Designing a nanobody against a TfoX/Sxy family protein

The target was a TfoX/Sxy family protein from Xanthomonadales, possibly a single domain of it. The site was largely helical, with loops contributing the rest.

Target sequence: MTQGRASKTNLASEYVAYIADQLSAHREVQVKRFFGGVALLANNIQFAIIMKDTLYFCVHPDNRQHYLDRGMGPFTYQTAKGTVSVQRYYEVPADILEDSEILASWMDIAMVDARQ

Starting nanobody: QVQLVESGGGLVQAGGSLRLSCAASGATFSDLIMTWFRQAPGKEREFVAAVSVDGGMTTYLPSVKGRFTISRDNAKNTVYLQMSSLKPEDTAVYYCGGLNIYAVEDPSDIDYWGQGTQVTVSS

The predicted pose of the binder on its target:
């Protein structure tokens, strides 16, 4: 249990708690540290990450176009040698986040993609 | 209570195409993630494709990506599998499956299965 809500993403951040609660209505979700944010797991499958209050779902390389067609991109971070793109995790569109049935459905597809 | 019925299977030459259909009754189809699985003789049933409840997200077994297309028509309570560039190794019984997004049981289990339709690809 951390008190670091103001400075860094932690397991108890308000955004993380909100997303985890929303997804947990569909399937039990575990929250674990993942670099500068958190990973979300269901059935021991890491299907998502949250970085800087943004939710990304796992996507198989062959299926990225679904996100690209909606104007979504991969999680990126800066290093001394430039920007790194994490191509296995794409931002979930806001309209999907606002529709619990569609979101639940996309979560399950992300779990399938995470297995591959 | 919920019934899934596949159709469209048959014998086809290698390189050919088939379109499978799966009609659902007795359920709210819009609550189901729809899937296709297949089972060749002596093999375990394997995942082929899935489509989200809104049709906006799909995923595929890597060996069929680019050759198979899953789609759904929620007005007709039907899911489709368009298969092209068929190969002898695609020979199997194809099963339609449905996963209810409101099910609270094991999330990896398919809730409803069809009876299957045979697809045979000759060389």
């Amino acid at each position: 249990m951390t008190q670091g809500r103001a400075s860094k993403t932690n397991l108890a951040s308000e955004y993380v708690a909100y997303i985890a609660d929303q997804l947990s209505a569909h399937r039990e979700v575990q929250v674990k540290r993942f670099f500068g944010g958190v990973a979300l797991l269901a059935n021991n499958i890491q299907f998502a990450i949250i970085m800087k209050d943004t939710l990304y779902f796992c996507v198989h390389p062959d299926n990225r176009q679904h996100y690209l067609d909606r104007g979504m991109g991969p999680f990126t971070y800066q290093t001394a040698k430039g920007t790194v793109s994490v191509q296995r995790y794409y931002e979930v569109p806001a309209d999907i986040l606002e529709d619990s049935e569609i979101l639940a459905s996309w979560m399950d597809i992300a779990m399938v993609d995470a297995r591959q | 209570q919920v019934q899934l019925v596949e159709s469209g299977g048959g014998l086809v030459q290698a390189g050919g195409s088939l379109r499978l259909s799966c009609a659902a009754s007795g359920a709210t189809f819009s609550d189901l993630i729809m899937t296709w699985f297949r089972q060749a003789p002596g093999k375990e049933r394997e995942f082929v494709a899935a489509v989200s409840v809104d049709g906006g997200m799909t995923t595929y077994l890597p060996s069929v990506k680019g050759r198979f297309t899953i789609s759904r028509d929620n007005a007709k309570n039907t899911v489709y599998l368009q298969m092209s560039s068929l190969k002898p190794e695609d020979t199997a019984v194809y099963y339609c499956g449905g996963l209810n997004i409101y099910a609270v049981e094991d999330p990896s289990d398919i809730d409803y299965w069809g009876q299957g339709t045979q697809v045979t690809v000759s060389s």

Residues are numbered sequentially along each chain, not by an antibody scheme. At the start, the nanobody's CDR2 lay against target His66 and the helix bearing Ile102, Ser105, Trp106 and Ile109. CDR1 met the same helix, and CDR3 reached target His26, Arg27 and Glu101. All structures and binding outcomes here were predicted by computer, and none was measured. Each mutant was made from, and compared with, the best design so far, called the parent.

1. L99F and P107A, both in CDR3, weakened predicted binding. Binder Leu99 had only grazed target Arg27 and Asp108, while Pro107 had rested on that arginine. The mutant could not be placed reliably, and the effect of the added ring could not be separated from the loss of the proline. Neither mutation was kept.

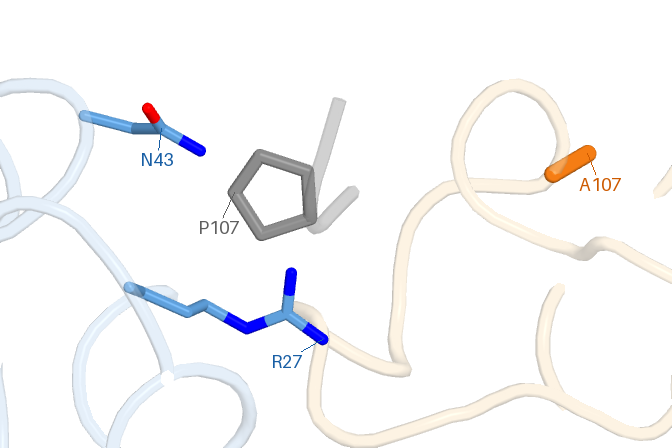
P107A laid onto the parent's pose near target Arg27 and Asn43, with the old side chain gray, the new one orange and target residues blue. The close-ups each come from a single predicted structure, whose polar contacts are dashed; some don't hold up in repeat predictions, and the text doesn't count them.

2. With D31R in CDR1, computed binding went up, and this mutant became the parent. Binder Asp31 had placed a negative charge close to target Glu101, whereas arginine formed a salt bridge with it. Turning repulsion into attraction probably explained the gain. Elsewhere, binder Ala103 gained a backbone hydrogen bond to target Arg27, and binder Gly56 switched its own from target His66 to Arg70.

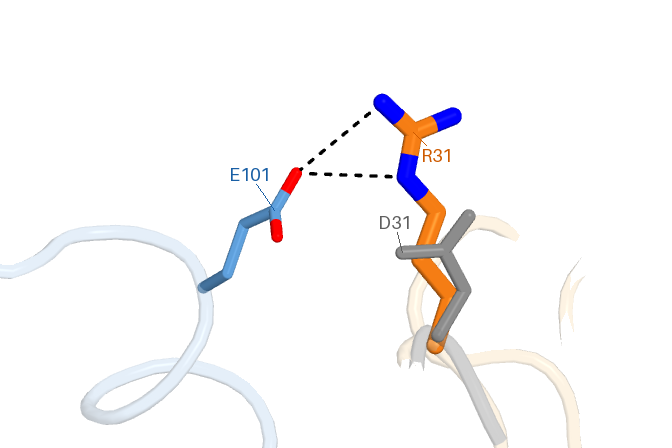
D31R beside target Glu101.

3. S52L in CDR2 and Y102L in CDR3 made the modelled interaction far weaker and were dropped. Binder Ser52 had lightly touched target Ser105, Trp106 and Ile109, and binder Tyr102 had both packed against and hydrogen-bonded to target Glu101. No dependable pose emerged. Leucine may have crowded the first position, and it lacked the hydroxyl and ring at the second.

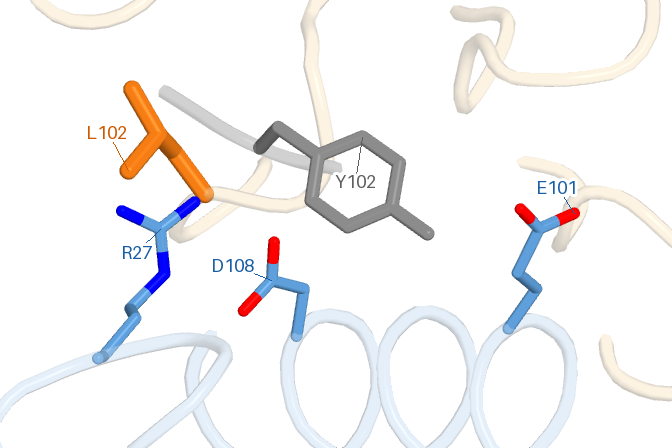
Y102L laid onto the parent's pose, with target Arg27, Glu101 and Asp108.

4. Predicted binding was much weaker with I33T in CDR1 and I101V in CDR3, so the parent stood. Binder Ile33 had covered target Ser105 and Asp108. Binder Ile101 had lain against target Glu101 and Ser105, with a backbone hydrogen bond to His26. Both mutations removed nonpolar surface facing the helix, but with the mutant's placement uncertain, neither could be singled out.

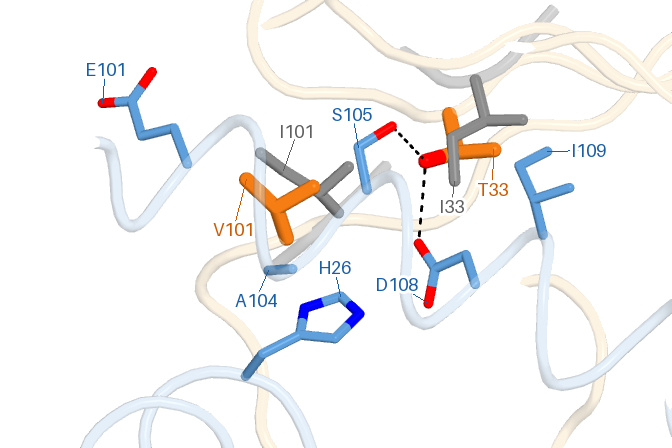
I101V and I33T among target His26, Glu101, Ala104, Ser105, Asp108 and Ile109.

5. D106Y in CDR3 strengthened the modelled interaction and was carried forward. Binder Asp106 had formed a salt bridge with target Arg115, and the tyrosine instead packed against target Arg27 and Met111. A broad ring against those long side chains was apparently worth more than the ion pair. Binder Gly56 also regained its backbone bond to target His66, while binder Lys65 lost a hydrogen bond to target Asn63.

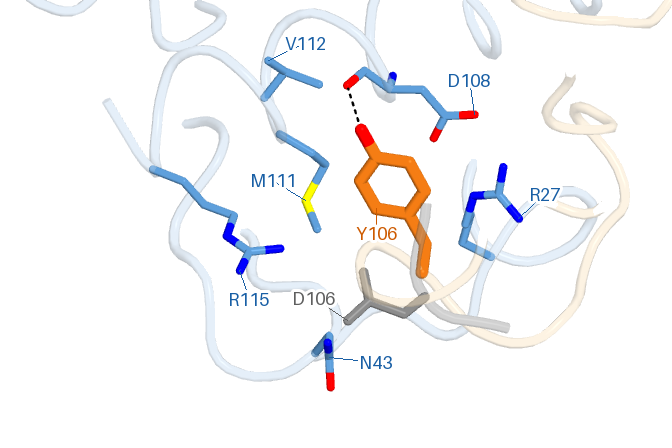
D106Y with target Arg27, Asn43, Asp108, Met111, Val112 and Arg115.

6. When I101V and P107A were combined in CDR3, computed binding fell sharply, and both were discarded. Binder Ile101 had nestled among target His26, Glu101, Ala104 and Ser105, whereas binder Pro107 only brushed target Arg115. The mutant had no convincing pose. Shortening the well-packed isoleucine seemed the likelier cause, although neither mutation was tested alone.

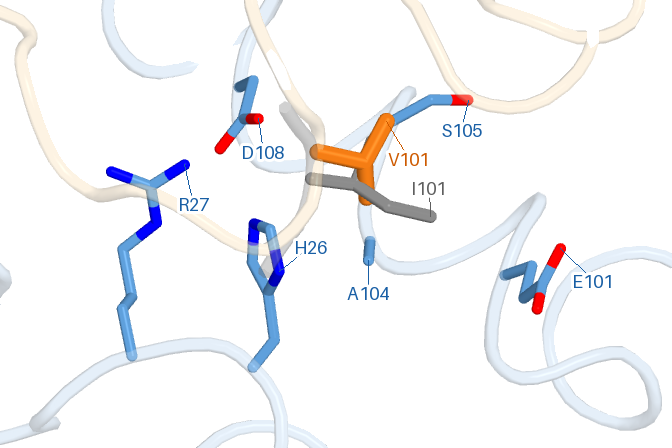
I101V with target His26, Arg27, Glu101, Ala104, Ser105 and Asp108.

7. M57L in CDR2 and A103S in CDR3 gave stronger predicted binding and a new parent. Leucine kept the methionine's contacts with target His66, Tyr67, Trp106 and Ile109. Binder positions 100 and 103 lost their backbone bonds to target Arg27, while binder Thr58 and Tyr106 gained packing against target His66 and Ala42, respectively. This mixed exchange did not clearly explain the improvement.

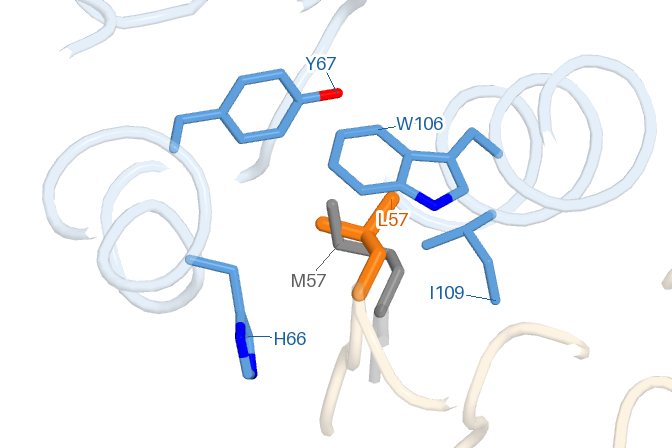
M57L against target His66, Tyr67, Trp106 and Ile109.

8. E105G in CDR3 left computed binding about the same and was not adopted. Binder Glu105 had bonded to target Arg27 through the backbone, which glycine did too, and binder Ser103 picked up a similar bond. The glutamate side chain therefore seemed to contribute little.

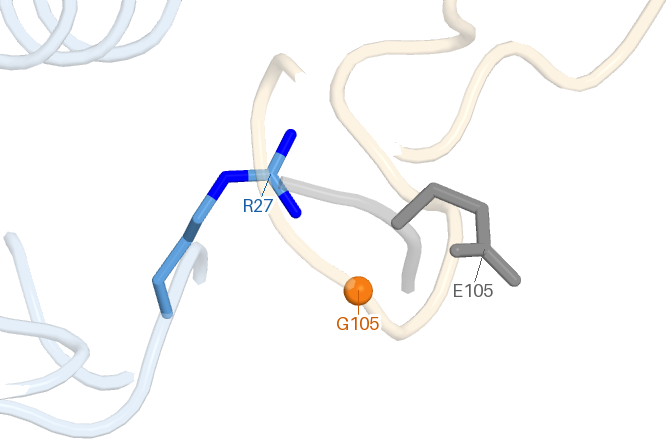
E105G beside target Arg27.

9. The modelled interaction was essentially unchanged by L57N in CDR2, and the parent kept its leucine. Asparagine held on to target Trp106 and Ile109 but let go of His66 and Tyr67. Binder Arg31 and Ser52 gained packing against target Glu101 and Ser105, respectively. A large hydrophobic side chain appeared dispensable at binder position 57.

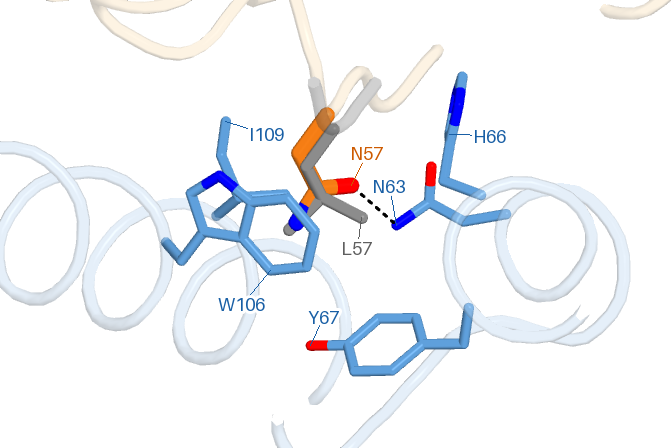
L57N with target Asn63, His66, Tyr67, Trp106 and Ile109.

10. G56E in CDR2 lowered computed binding and was set aside. The glutamate preserved glycine's backbone bond to target His66 and added a salt bridge to target Arg70, so the contacts did not account for the loss. Perhaps desolvating a long charged side chain, or giving up glycine's backbone freedom, cost more than the bridge returned.

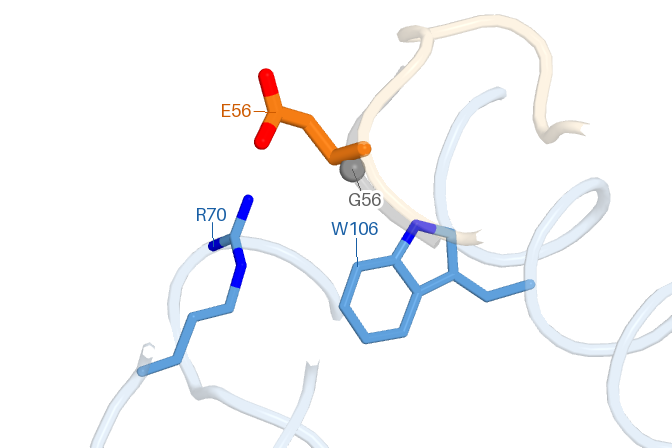
G56E near target Arg70 and Trp106.

11. After I33V in CDR1, predicted binding was stronger, and the mutant took over as parent. Valine touched target Ser105 and Asp108 just as isoleucine had. Binder Ser52 gained packing against target Ser105, binder Tyr102 met target His26, and binder Asn100 recovered its backbone bond to target Arg27, though CDR2 lost some contact with target His66. The smaller side chain may have let neighbouring loops settle closer.

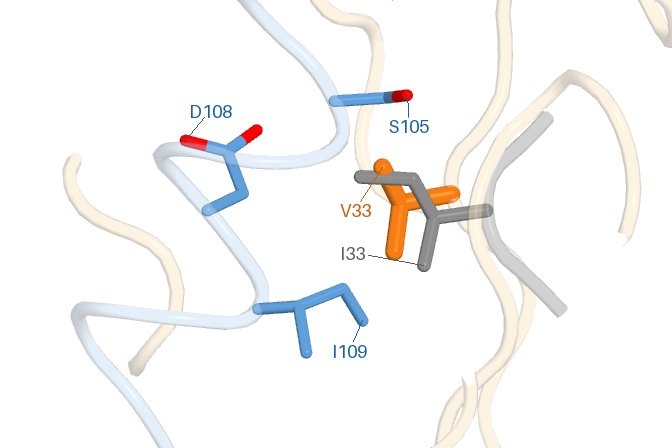
I33V against target Ser105, Asp108 and Ile109.

12. S108R in CDR3 made no appreciable difference to predicted binding and was not retained. Binder Ser108 had only skimmed target Arg115, and the new arginine found no consistent partner. The position seemed too peripheral to matter much.

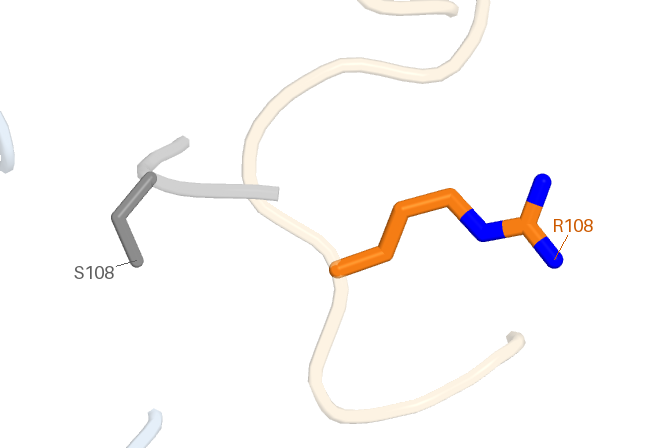
S108R, with the parent laid onto the mutant's pose and no target residue close enough to draw.

13. With V53W in CDR2, the modelled interaction got far weaker, so valine stayed. Binder Val53 had fitted against target Ile102 and Ser105 and made a backbone hydrogen bond to that serine. The mutant could not be positioned with confidence. With the backbone held so near the helix, there was probably no room for an indole ring.

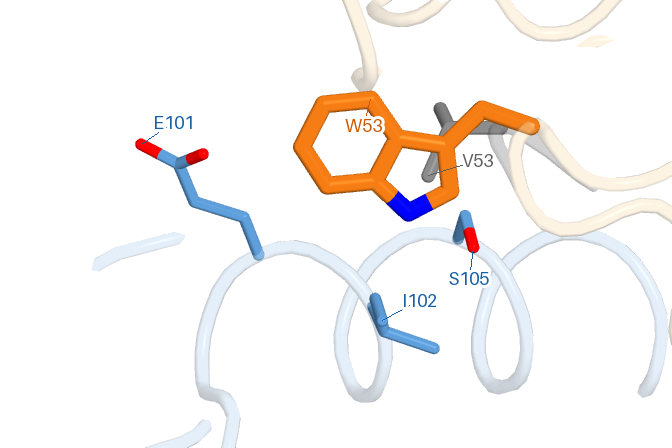
V53W with target Glu101, Ile102 and Ser105.

14. V53Y in CDR2 and S103Q in CDR3 sent computed binding steeply down and were rejected. In the parent, binder Val53 sat against the target helix and binder Ser103 had a backbone bond to target Arg27. The mutant gave no reliable pose to compare. Given the tryptophan result, aromatic bulk at position 53 was the natural suspect, though the glutamine may have contributed.

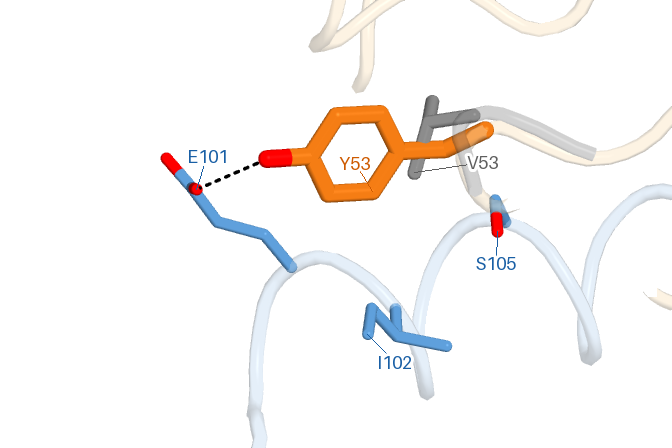
V53Y with target Glu101, Ile102 and Ser105.

15. Pairing G56L in CDR2 with S103Y in CDR3 made predicted binding much weaker, leaving the parent in place. Binder Gly56 had just reached target His66, Arg70 and Trp106, while binder Ser103 bonded through the backbone to target Arg27. No trustworthy complex resulted, and either bulky replacement could have disturbed its loop's approach.

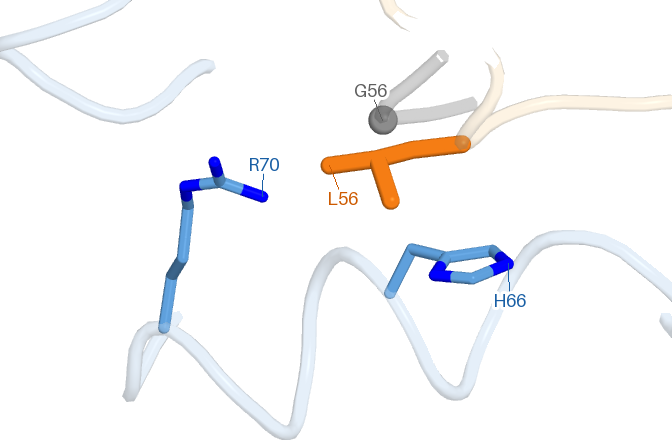
G56L near target His66 and Arg70.

16. Pairing G56S with L57A, both in CDR2, made the modelled interaction stronger, and both were kept. Where glycine had made only glancing contact, serine hydrogen-bonded to and packed against target Trp106. Alanine lost target Tyr67 but still touched His66, Trp106 and Ile109. Binder Thr59 and Tyr60 gained contacts with target Asn63, while binder Thr58 lost its hydrogen bond to target His66. The two small residues may have reseated the loop, but their separate contributions were unresolved.

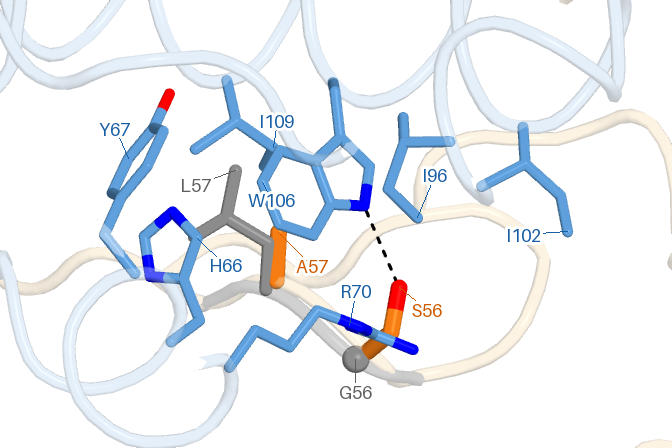
L57A and G56S among target His66, Tyr67, Arg70, Ile96, Ile102, Trp106 and Ile109.

17. Computed binding went down with I101H and P107Y in CDR3, and neither was carried forward. Histidine gave up the isoleucine's packing and its backbone bond to target His26, keeping only a light touch on His26 and Arg27. Binder Pro107 had by now settled against target Asp108 and Met111, whereas tyrosine made no lasting contact. Both aromatic rings seemed to fit less well than the aliphatic side chains they replaced.

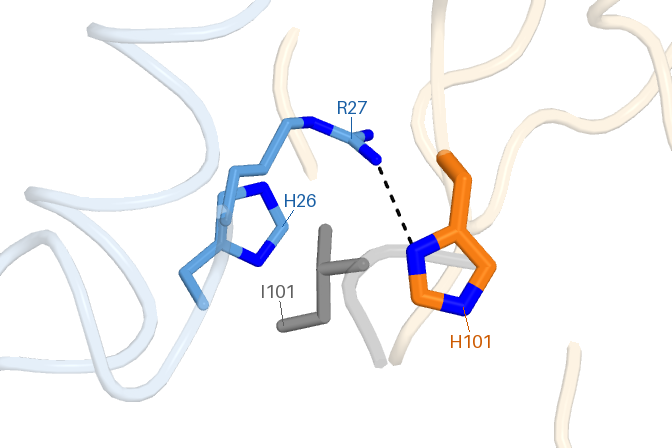
I101H near target His26 and Arg27, with the parent laid onto the mutant's pose.

18. V51L in CDR2 and Y106E in CDR3 greatly weakened predicted binding and were dropped. Binder Val51 had been in marginal contact with target Ile109, and binder Tyr106 had leaned on target Asn43. The mutant's pose was uncertain. The result agreed with the earlier preference for tyrosine over an acidic residue, but the leucine could also have upset the nanobody's own packing.

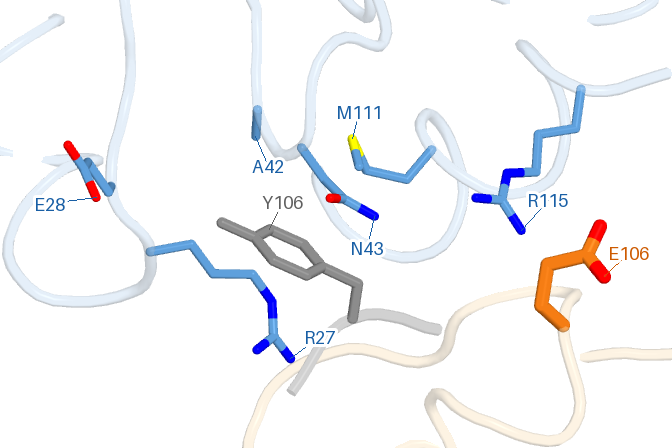
Y106E laid onto the parent's pose, with target Arg27, Glu28, Ala42, Asn43, Met111 and Arg115.

The best design was mutant 16, which differed from the start by D31R, I33V, G56S, M57A, A103S and D106Y. Its predicted binding was far stronger than the starting nanobody's, and its interface was modelled with confidence.

Final nanobody: QVQLVESGGGLVQAGGSLRLSCAASGATFSRLVMTWFRQAPGKEREFVAAVSVDGSATTYLPSVKGRFTISRDNAKNTVYLQMSSLKPEDTAVYYCGGLNIYSVEYPSDIDYWGQGTQVTVSS

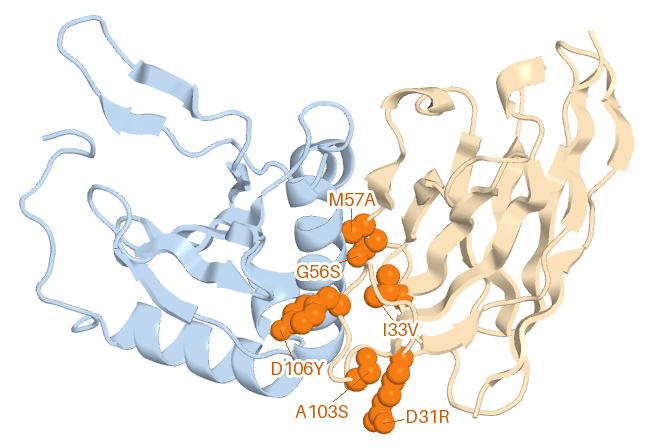
The whole final complex, with the target pale blue, the binder pale orange and side chains that differ from the start as orange spheres.

Overall, the predictions favored compact side chains against the target helix. Binder Val33, Ser52, Val53 and Ile101 gathered around target Ser105, while binder Ser56 and Ala57 met target Trp106. Target Glu101 was best served by a positive charge at binder position 31, alongside the hydrogen bond from binder Tyr102. Farther along, binder Phe47 and Thr59 covered target Val112, with the threonine also bonding to target Asn63, Asp113 and Gln116. CDR3 held target Arg27 through backbone hydrogen bonds and did better with tyrosine than with an acid at position 106.

The predictions argued against aromatic bulk at binder position 53, long side chains at 56 and a negative charge at 31. They also favored keeping binder Ile101, Tyr102 and Pro107, although these were only ever changed in double mutants. The single substitutions tried at binder positions 57, 105 and 108 were tolerated. A salt bridge was no guarantee of stronger predicted binding, and the one that clearly helped had also removed a repulsion.